Engineer: The target is a bacterial nucleotidyltransferase: MTKFQSLYEDFRSALERFDEILKEPKNDIVRDSAIKRFELVFELAWKTTKAYLEDYHNGTCVSPRECFREAFRIGLIEHDEHWIGMTATRNYTVHAYKQALAEKIYVELPQTLIMFKKLAEAFEKNKSA

The starting nanobody, numbered sequentially along its chain, is: EVQLVESGGGLVQPGGSLRLSCTASGMDFSRFFSGWYRQAPGNQRELAATIGIFGSTEYADSVKGRFTISRDKNTVYLQMNSLKPEDTAVYYCHLILISDEFEIDEYWGQGTQVTVSS

This is the structural model for those sequences.
């Protein structure tokens, strides 16, 4: 099993748990759990992208911003500006202890799920070899 | 530094409409949470509407169905329809951004007066 394949399996698993929590009726526990699951999915998304570049494209990246820029350049994702917003959203989660901000982040999470699902589909389509 | 410029307030009769604008010079709103707060005399400043990084919106119950928040690259708007005397307040543009140091910065406009009076 390649480094990419192992990280991709982890990414898919984390993504499923993120999808599940967003289906639950909202309360403070669900909100805070959804934010933590978002953070994990985000981490795995860019690290899986890094492994993908290393295993298939003779490349690499060392930060979320660089990894998503490279993913856009090679056609793995669309709409580079959306992934800039995704990275900003992740950065805001550092302050999710502030209830008003946690609420703002939570409202954005369904759109992030859609974007992560598209990335997972792109990995699945392009993982042949 | 971010500079917020608000416009569009004024005097209007009940049932009338106003459109507020807030421009952050040189900034792209795609990374910001932004919104409108209002403060009537003797009251605390309260949320009227917000718009998130991906365009999700939230409204105070008192304005739902009458106010619409929207934005483009460097301007956030508040369309206010079916205005009531209780909407009379100073309306403040509000911007939240994350700095290069991962700190939250909040910016407030100077405010624009909205007066709904017969």
């Amino acid at each position: 099993m390649t480094k990419f394949q192992s990280l991709y399996e982890d990414f898919r698993s984390a993504l499923e748990r993120f999808d599940e929590i967003l289906k639950e009726p909202k309360n403070d526990i669900v909100r805070d759990s959804a934010i933590k699951r978002f953070e994990l999915v985000f981490e795995l998304a860019w690290k899986t992208t890094k492994a993908y570049l290393e295993d298939y494209h003779n490349g690499t990246c060392v930060s979320p911003r660089e990894c998503f820029r490279e993913a856009f350049r090679i056609g793995l994702i669309e709409h580079d500006e959306h992934w800039i917003g995704m990275t900003a959203t992740r950065n805001y989660t550092v302050h999710a202890y502030k209830q008003a901000l946690a609420e703002k982040i939570y409202v954005e999470l369904p759109q992030t799920l859609i974007m992560f699902k598209k990335l997972a589909e792109a990995f699945e389509k392009n993982k042949s070899a | 530094e971010v500079q917020l410029v608000e416009s569009g307030g004024g005097l209007v009769q009940p049932g009338g409409s106003l459109r507020l604008s807030c421009t952050a010079s040189g900034m792209d709103f795609s990374r910001f949470f932004s919104g409108w707060y209002r403060q009537a005399p003797g009251n605390q400043r309260e949320l009227a509407a917000t718009i998130g990084i991906f365009g999700s919106t939230e409204y105070a119950d008192s304005v739902k169905g009458r106010f619409t928040i929207s934005r483009d690259k460097n301007t956030v708007y508040l369309q206010m329809n079916s205005l009531k005397p209780e909407d009379t307040a100073v309306y403040y543009c509000h911007l939240i951004l994350i700095s290069d140091e991962f700190e939250i910065d909040e910016y407030w406009g100077q405010g624009t007066q909205v007066t709904v009076s017969s």

Analyst: All structures and outcomes here are model predictions, untested by experiment.

Engineer: Would the binder's CDR3 substitutions I96S and L97I mature affinity?

Analyst: No, predicted affinity erodes sharply. I96 packs against target K104 and makes a backbone hydrogen bond to Y92, which L97 only grazes. The variant has no reliable pose. Serine may give up useful packing, but the substitutions can't be separated.

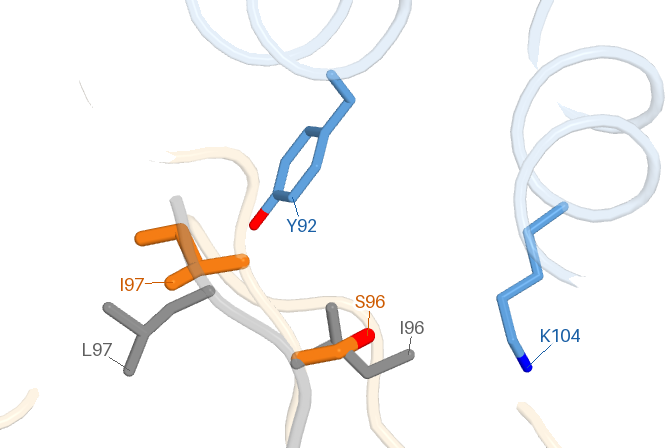
I96S and L97I overlaid on the earlier pose near target Y92 and K104, with old side chains gray, new ones orange and target residues blue. Dashes in these pictures mark polar contacts in a single prediction; the text follows the consensus of the predictions, so the two can differ.

Engineer: Is binding lower or higher after L97H and I104G in CDR3?

Analyst: Far lower, by prediction, with no dependable pose. Binder I104 rests on target Y92, H95 and L101, and glycine has no side chain to cover them. The more polar H97 could also contribute.

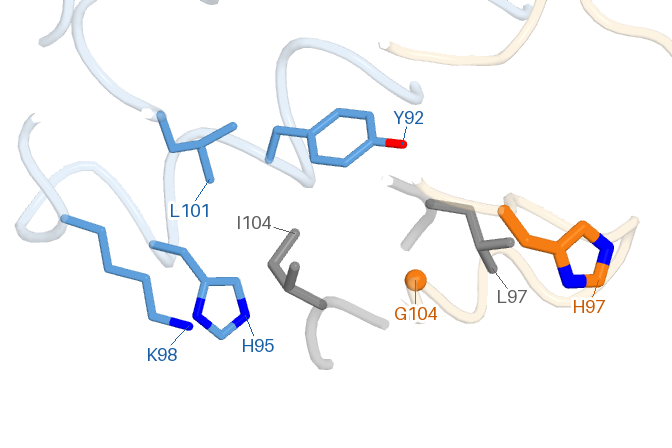
L97H and I104G overlaid on the earlier pose near target Y92, H95, K98 and L101.

Engineer: Is F54L, in CDR2, a gain-of-binding variant?

Analyst: Yes, it gains predicted binding and becomes the current lead. Phenylalanine spreads across target H82, G85, M86, E108, Q111, T112 and M115. Leucine covers only G85, E108 and Q111, keeping the backbone bond to E108. Binder I53 gains packing on A88 and S56 on E108, though R31 leaves I84. The smaller residue may let the loop seat better.

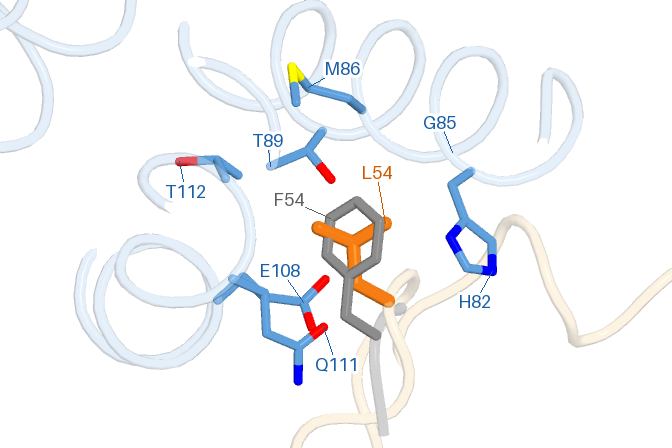
F54L beside target H82, G85, M86, E108 and Q111.

Engineer: Is binding preserved with I104F in CDR3?

Analyst: Yes, essentially preserved in the model, so the lead stays. The ring keeps target H95 and L101 and trades Y92 for K98. Binder I98 loses its N91 packing and backbone bond to Y92.

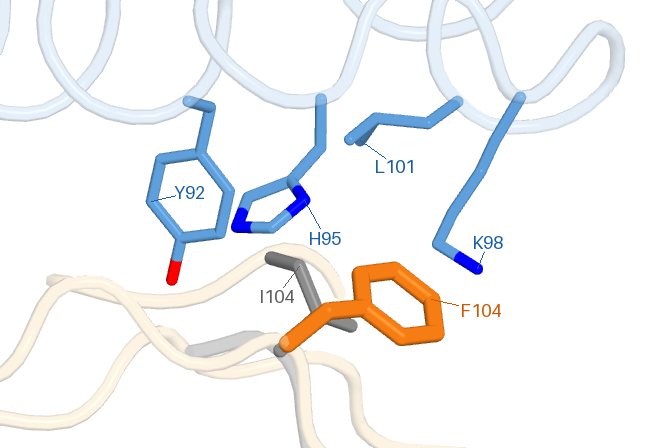
I104F beside target Y92, H95, K98 and L101.

Engineer: Would R31K in CDR1 and T50Y in CDR2 compromise the binder's hold?

Analyst: Unlikely; the predicted hold tightens, and both join the lead. K31 loses arginine's backbone bond to target Y92. Y50 packs on target K104, which threonine hardly reaches. An aromatic ring suits lysine's long hydrocarbon stem, though neither substitution is assessed alone.

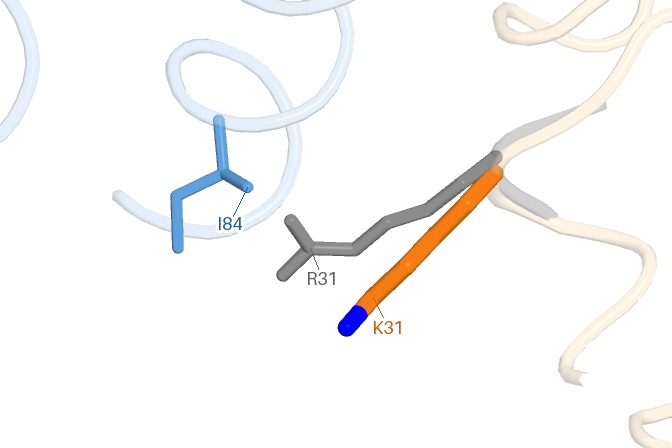
R31K beside target I84.

Engineer: Would E58L in CDR2, together with I104F, mature affinity?

Analyst: Yes, predicted affinity matures, and both carry forward. E58 only brushes target K104, whereas leucine packs on target E103, K104 and V107. Binder F104 again gives up Y92. L54 gains a backbone bond to Q111, S56 swaps a bond to E108 for one to V107's backbone, and F33 leaves L101. Since I104F alone is neutral on an earlier lead, leucine is the likelier contributor.

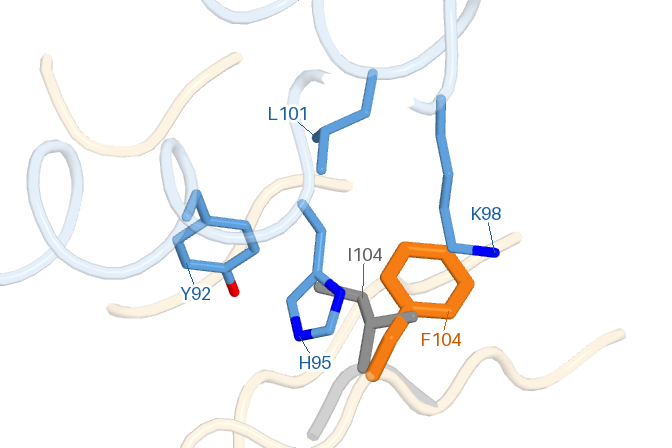
I104F near target Y92, H95, K98 and L101.

Engineer: Is binding lower or higher after L54Y and S56R in CDR2?

Analyst: Much lower in the model, with no trustworthy pose. In the lead, L54 packs on target G85, M86 and E108, while S56 hydrogen-bonds to V107 and E108. Larger side chains may crowd this loop, although the starting design accommodates phenylalanine at 54.

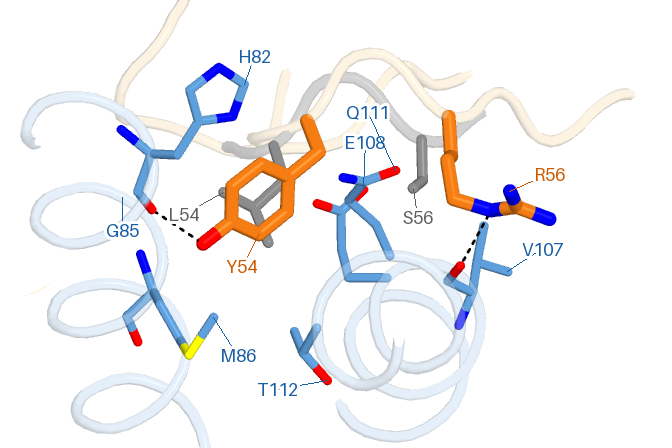
L54Y and S56R near target G85, M86, V107 and E108.

Engineer: Do Y50I and T57W, in CDR2, make a gain-of-binding variant?

Analyst: No, it loses a great deal of predicted binding. I50 still packs on target K104, and W57, like threonine, scarcely meets V107, so these contacts explain little. Nearby, binder L54, G55 and S56 lose bonds to Q111, E108 and V107 respectively. S56 regains one to E108, but the loop may be displaced.

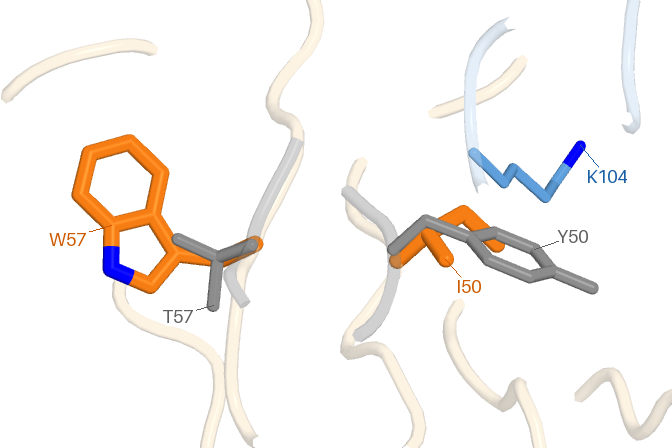
Y50I and T57W with target K104.

Engineer: Is binding preserved with L54D in CDR2 and F102S in CDR3?

Analyst: No, predicted binding is greatly reduced, and no credible pose emerges. Aspartate replaces leucine's hydrophobic packing with a negative charge near target E108, plausibly causing repulsion. Serine also removes the ring that lies on target N91 and V94.

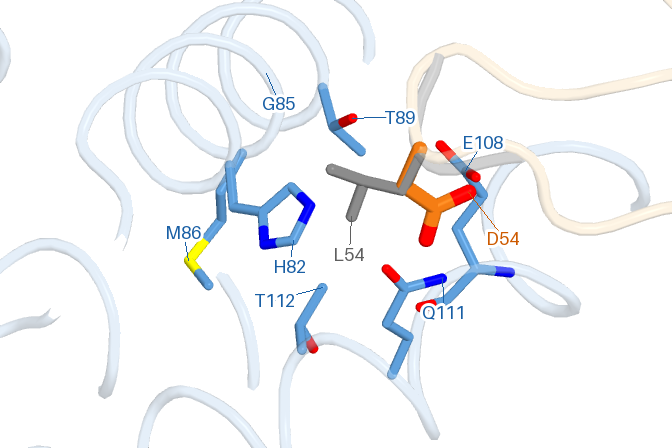
L54D overlaid on the earlier pose near target G85, M86 and E108.

Engineer: Would F102K and E103S, in CDR3, compromise the hold?

Analyst: Unlikely; the predicted hold stays about the same, and the lead is unchanged. K102 loses the packing on target N91 and V94 but keeps the backbone bond to H95. Binder 103 only skims H95 either way. The ring therefore looks dispensable, pointing suspicion at L54D in the previous round.

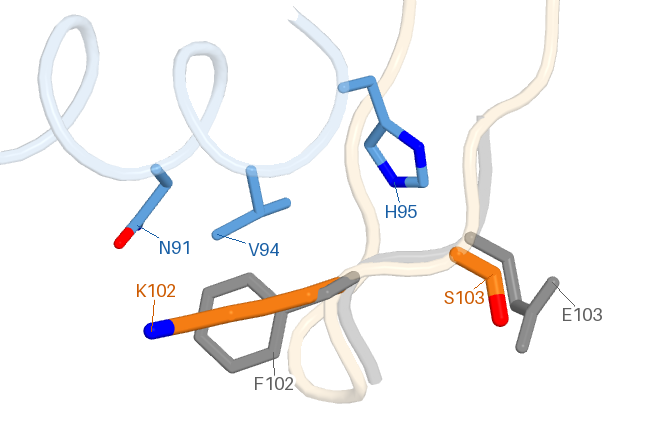
F102K and E103S beside target N91, V94 and H95.

Engineer: Would F104L in CDR3 mature affinity?

Analyst: No, predicted affinity stays flat, so F104 remains. Leucine keeps target H95, K98 and L101 and adds Y92. This patch seems to accept various sizeable hydrophobic side chains.

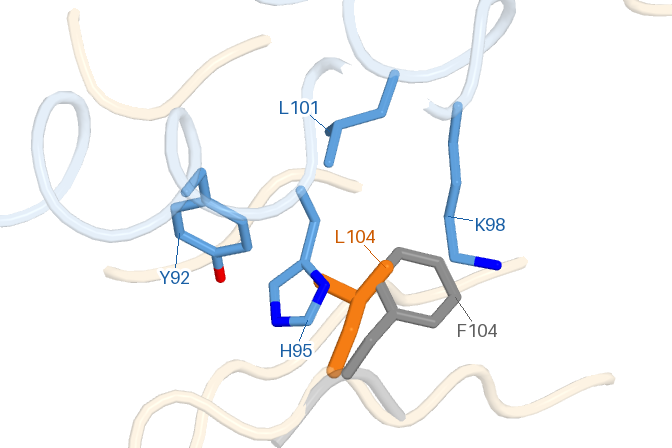
F104L beside target Y92, H95, K98 and L101.

Engineer: Is binding lower or higher after F33N in CDR1 and G52T in CDR2?

Analyst: Far lower, as modelled, with no convincing pose. F33 nestles among target Y92, K104, I105 and E108, and small, polar asparagine would replace that packing poorly. G52 barely meets E108, but threonine there could strain the loop.

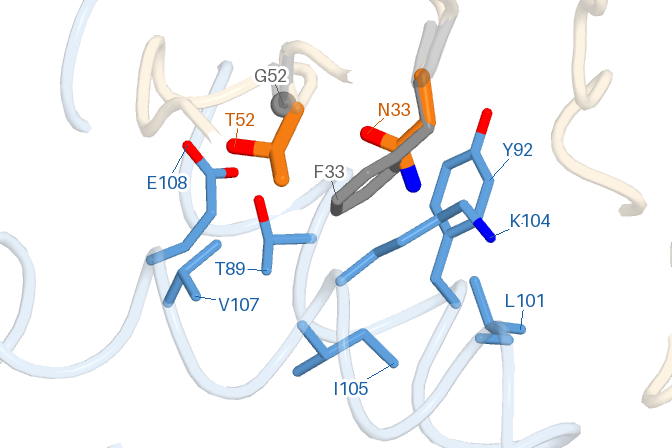
F33N and G52T overlaid on the earlier pose near target Y92, K104, I105 and E108.

Engineer: Do L54R in CDR2 and I98F in CDR3 make a gain-of-binding variant?

Analyst: No, predicted binding drops steeply, leaving no reliable pose. Arginine brings length and charge to leucine's site by target G85 and M86. Phenylalanine adds bulk where binder I98 fits against Y92 and H95. Either could be responsible.

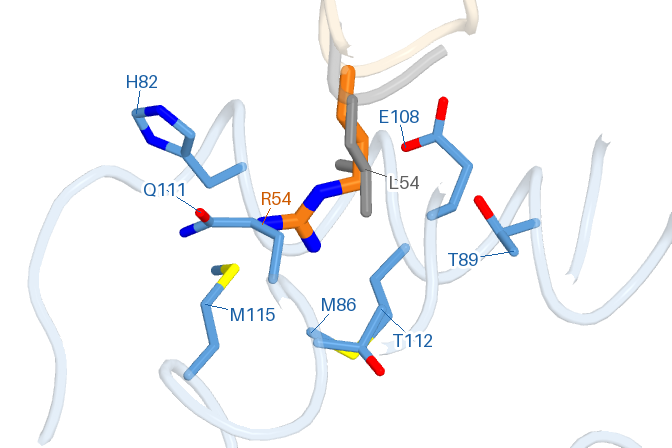
L54R near target H82, M86, E108 and Q111.

Engineer: Is binding preserved with L58Y in CDR2 and E103K in CDR3?

Analyst: No, it's predicted to be reduced. Tyrosine makes no lasting contact, giving up leucine's packing on target E103, K104 and V107. The L54 bond to Q111 and S56 bond to V107 also go, though F33 regains L101. Binder 103 stays peripheral, so L58Y is the likelier cause.

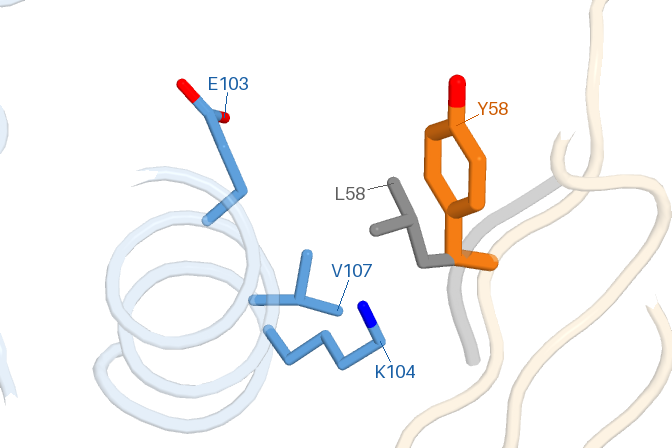
L58Y near target E103, K104 and V107.

Engineer: Would S56L in CDR2 compromise the hold?

Analyst: Yes, the predicted hold weakens. Leucine packs on target V107, E108 and Q111, but serine's bonds to V107 and E108 vanish, as does L54's to Q111. A small hydrogen-bonding residue apparently serves better than extra packing.

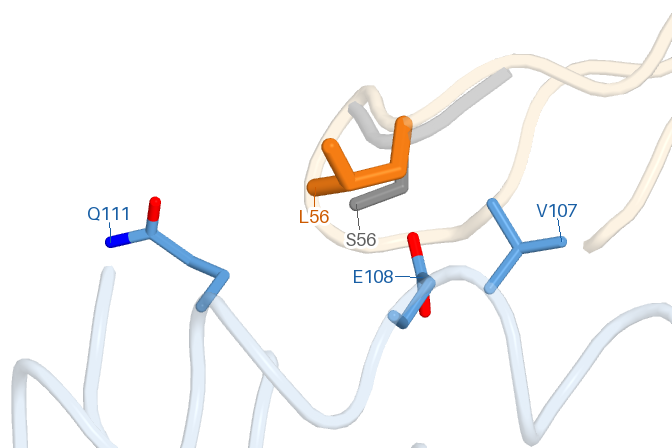
S56L beside target V107, E108 and Q111.

Engineer: Would F33W in CDR1 mature affinity?

Analyst: No, predicted affinity erodes severely. Tryptophan keeps phenylalanine's contacts and adds target T89, while binder I98 gains A88. However, I53 loses A88 and Y92, and L54 loses its Q111 bond. The larger ring probably pushes CDR2 aside.

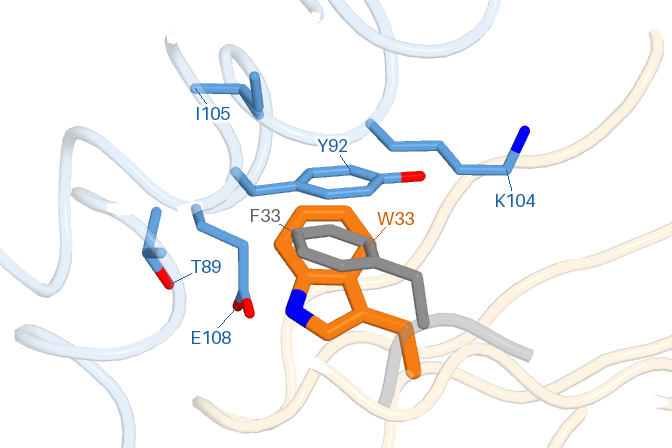
F33W beside target T89, Y92, K104, I105 and E108.

Engineer: Which design is best overall?

Analyst: The current lead, carrying R31K, T50Y, F54L, E58L and I104F. It has a confidently modelled interface and is predicted to bind far better than the start: EVQLVESGGGLVQPGGSLRLSCTASGMDFSKFFSGWYRQAPGNQRELAAYIGILGSTLYADSVKGRFTISRDKNTVYLQMNSLKPEDTAVYYCHLILISDEFEFDEYWGQGTQVTVSS

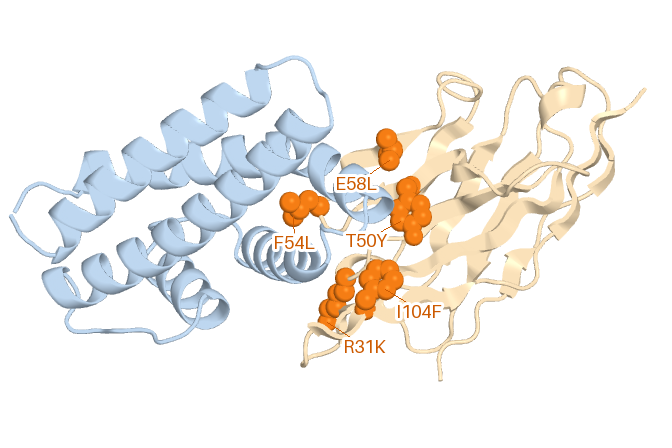
The final complex, with target pale blue, binder pale orange and side chains differing from the start as orange spheres.

Engineer: What does this target want from a binder?

Analyst: The predictions favor hydrophobic packing on its helices, with CDR2 hydrogen-bonded to target V107, E108 and Q111. On the binder, that means phenylalanine at 33, isoleucine at 53, leucine at 54 and a small polar serine at 56. Y50 and L58 cover target K104, which framework Y37 hydrogen-bonds. In CDR3, the favored designs keep I96 and I98 against target Y92, plus isoleucine, leucine or phenylalanine at 104. Binder 102 and 103 appear permissive.

The clearest things to avoid are tryptophan at 33 and leucine at 56, where added contacts come at the expense of CDR2's hydrogen bonds. Charge at 54, tyrosine at 58 and shrinking 33, 96 or 104 to a small polar residue or glycine also look unfavorable, though that evidence comes from paired substitutions.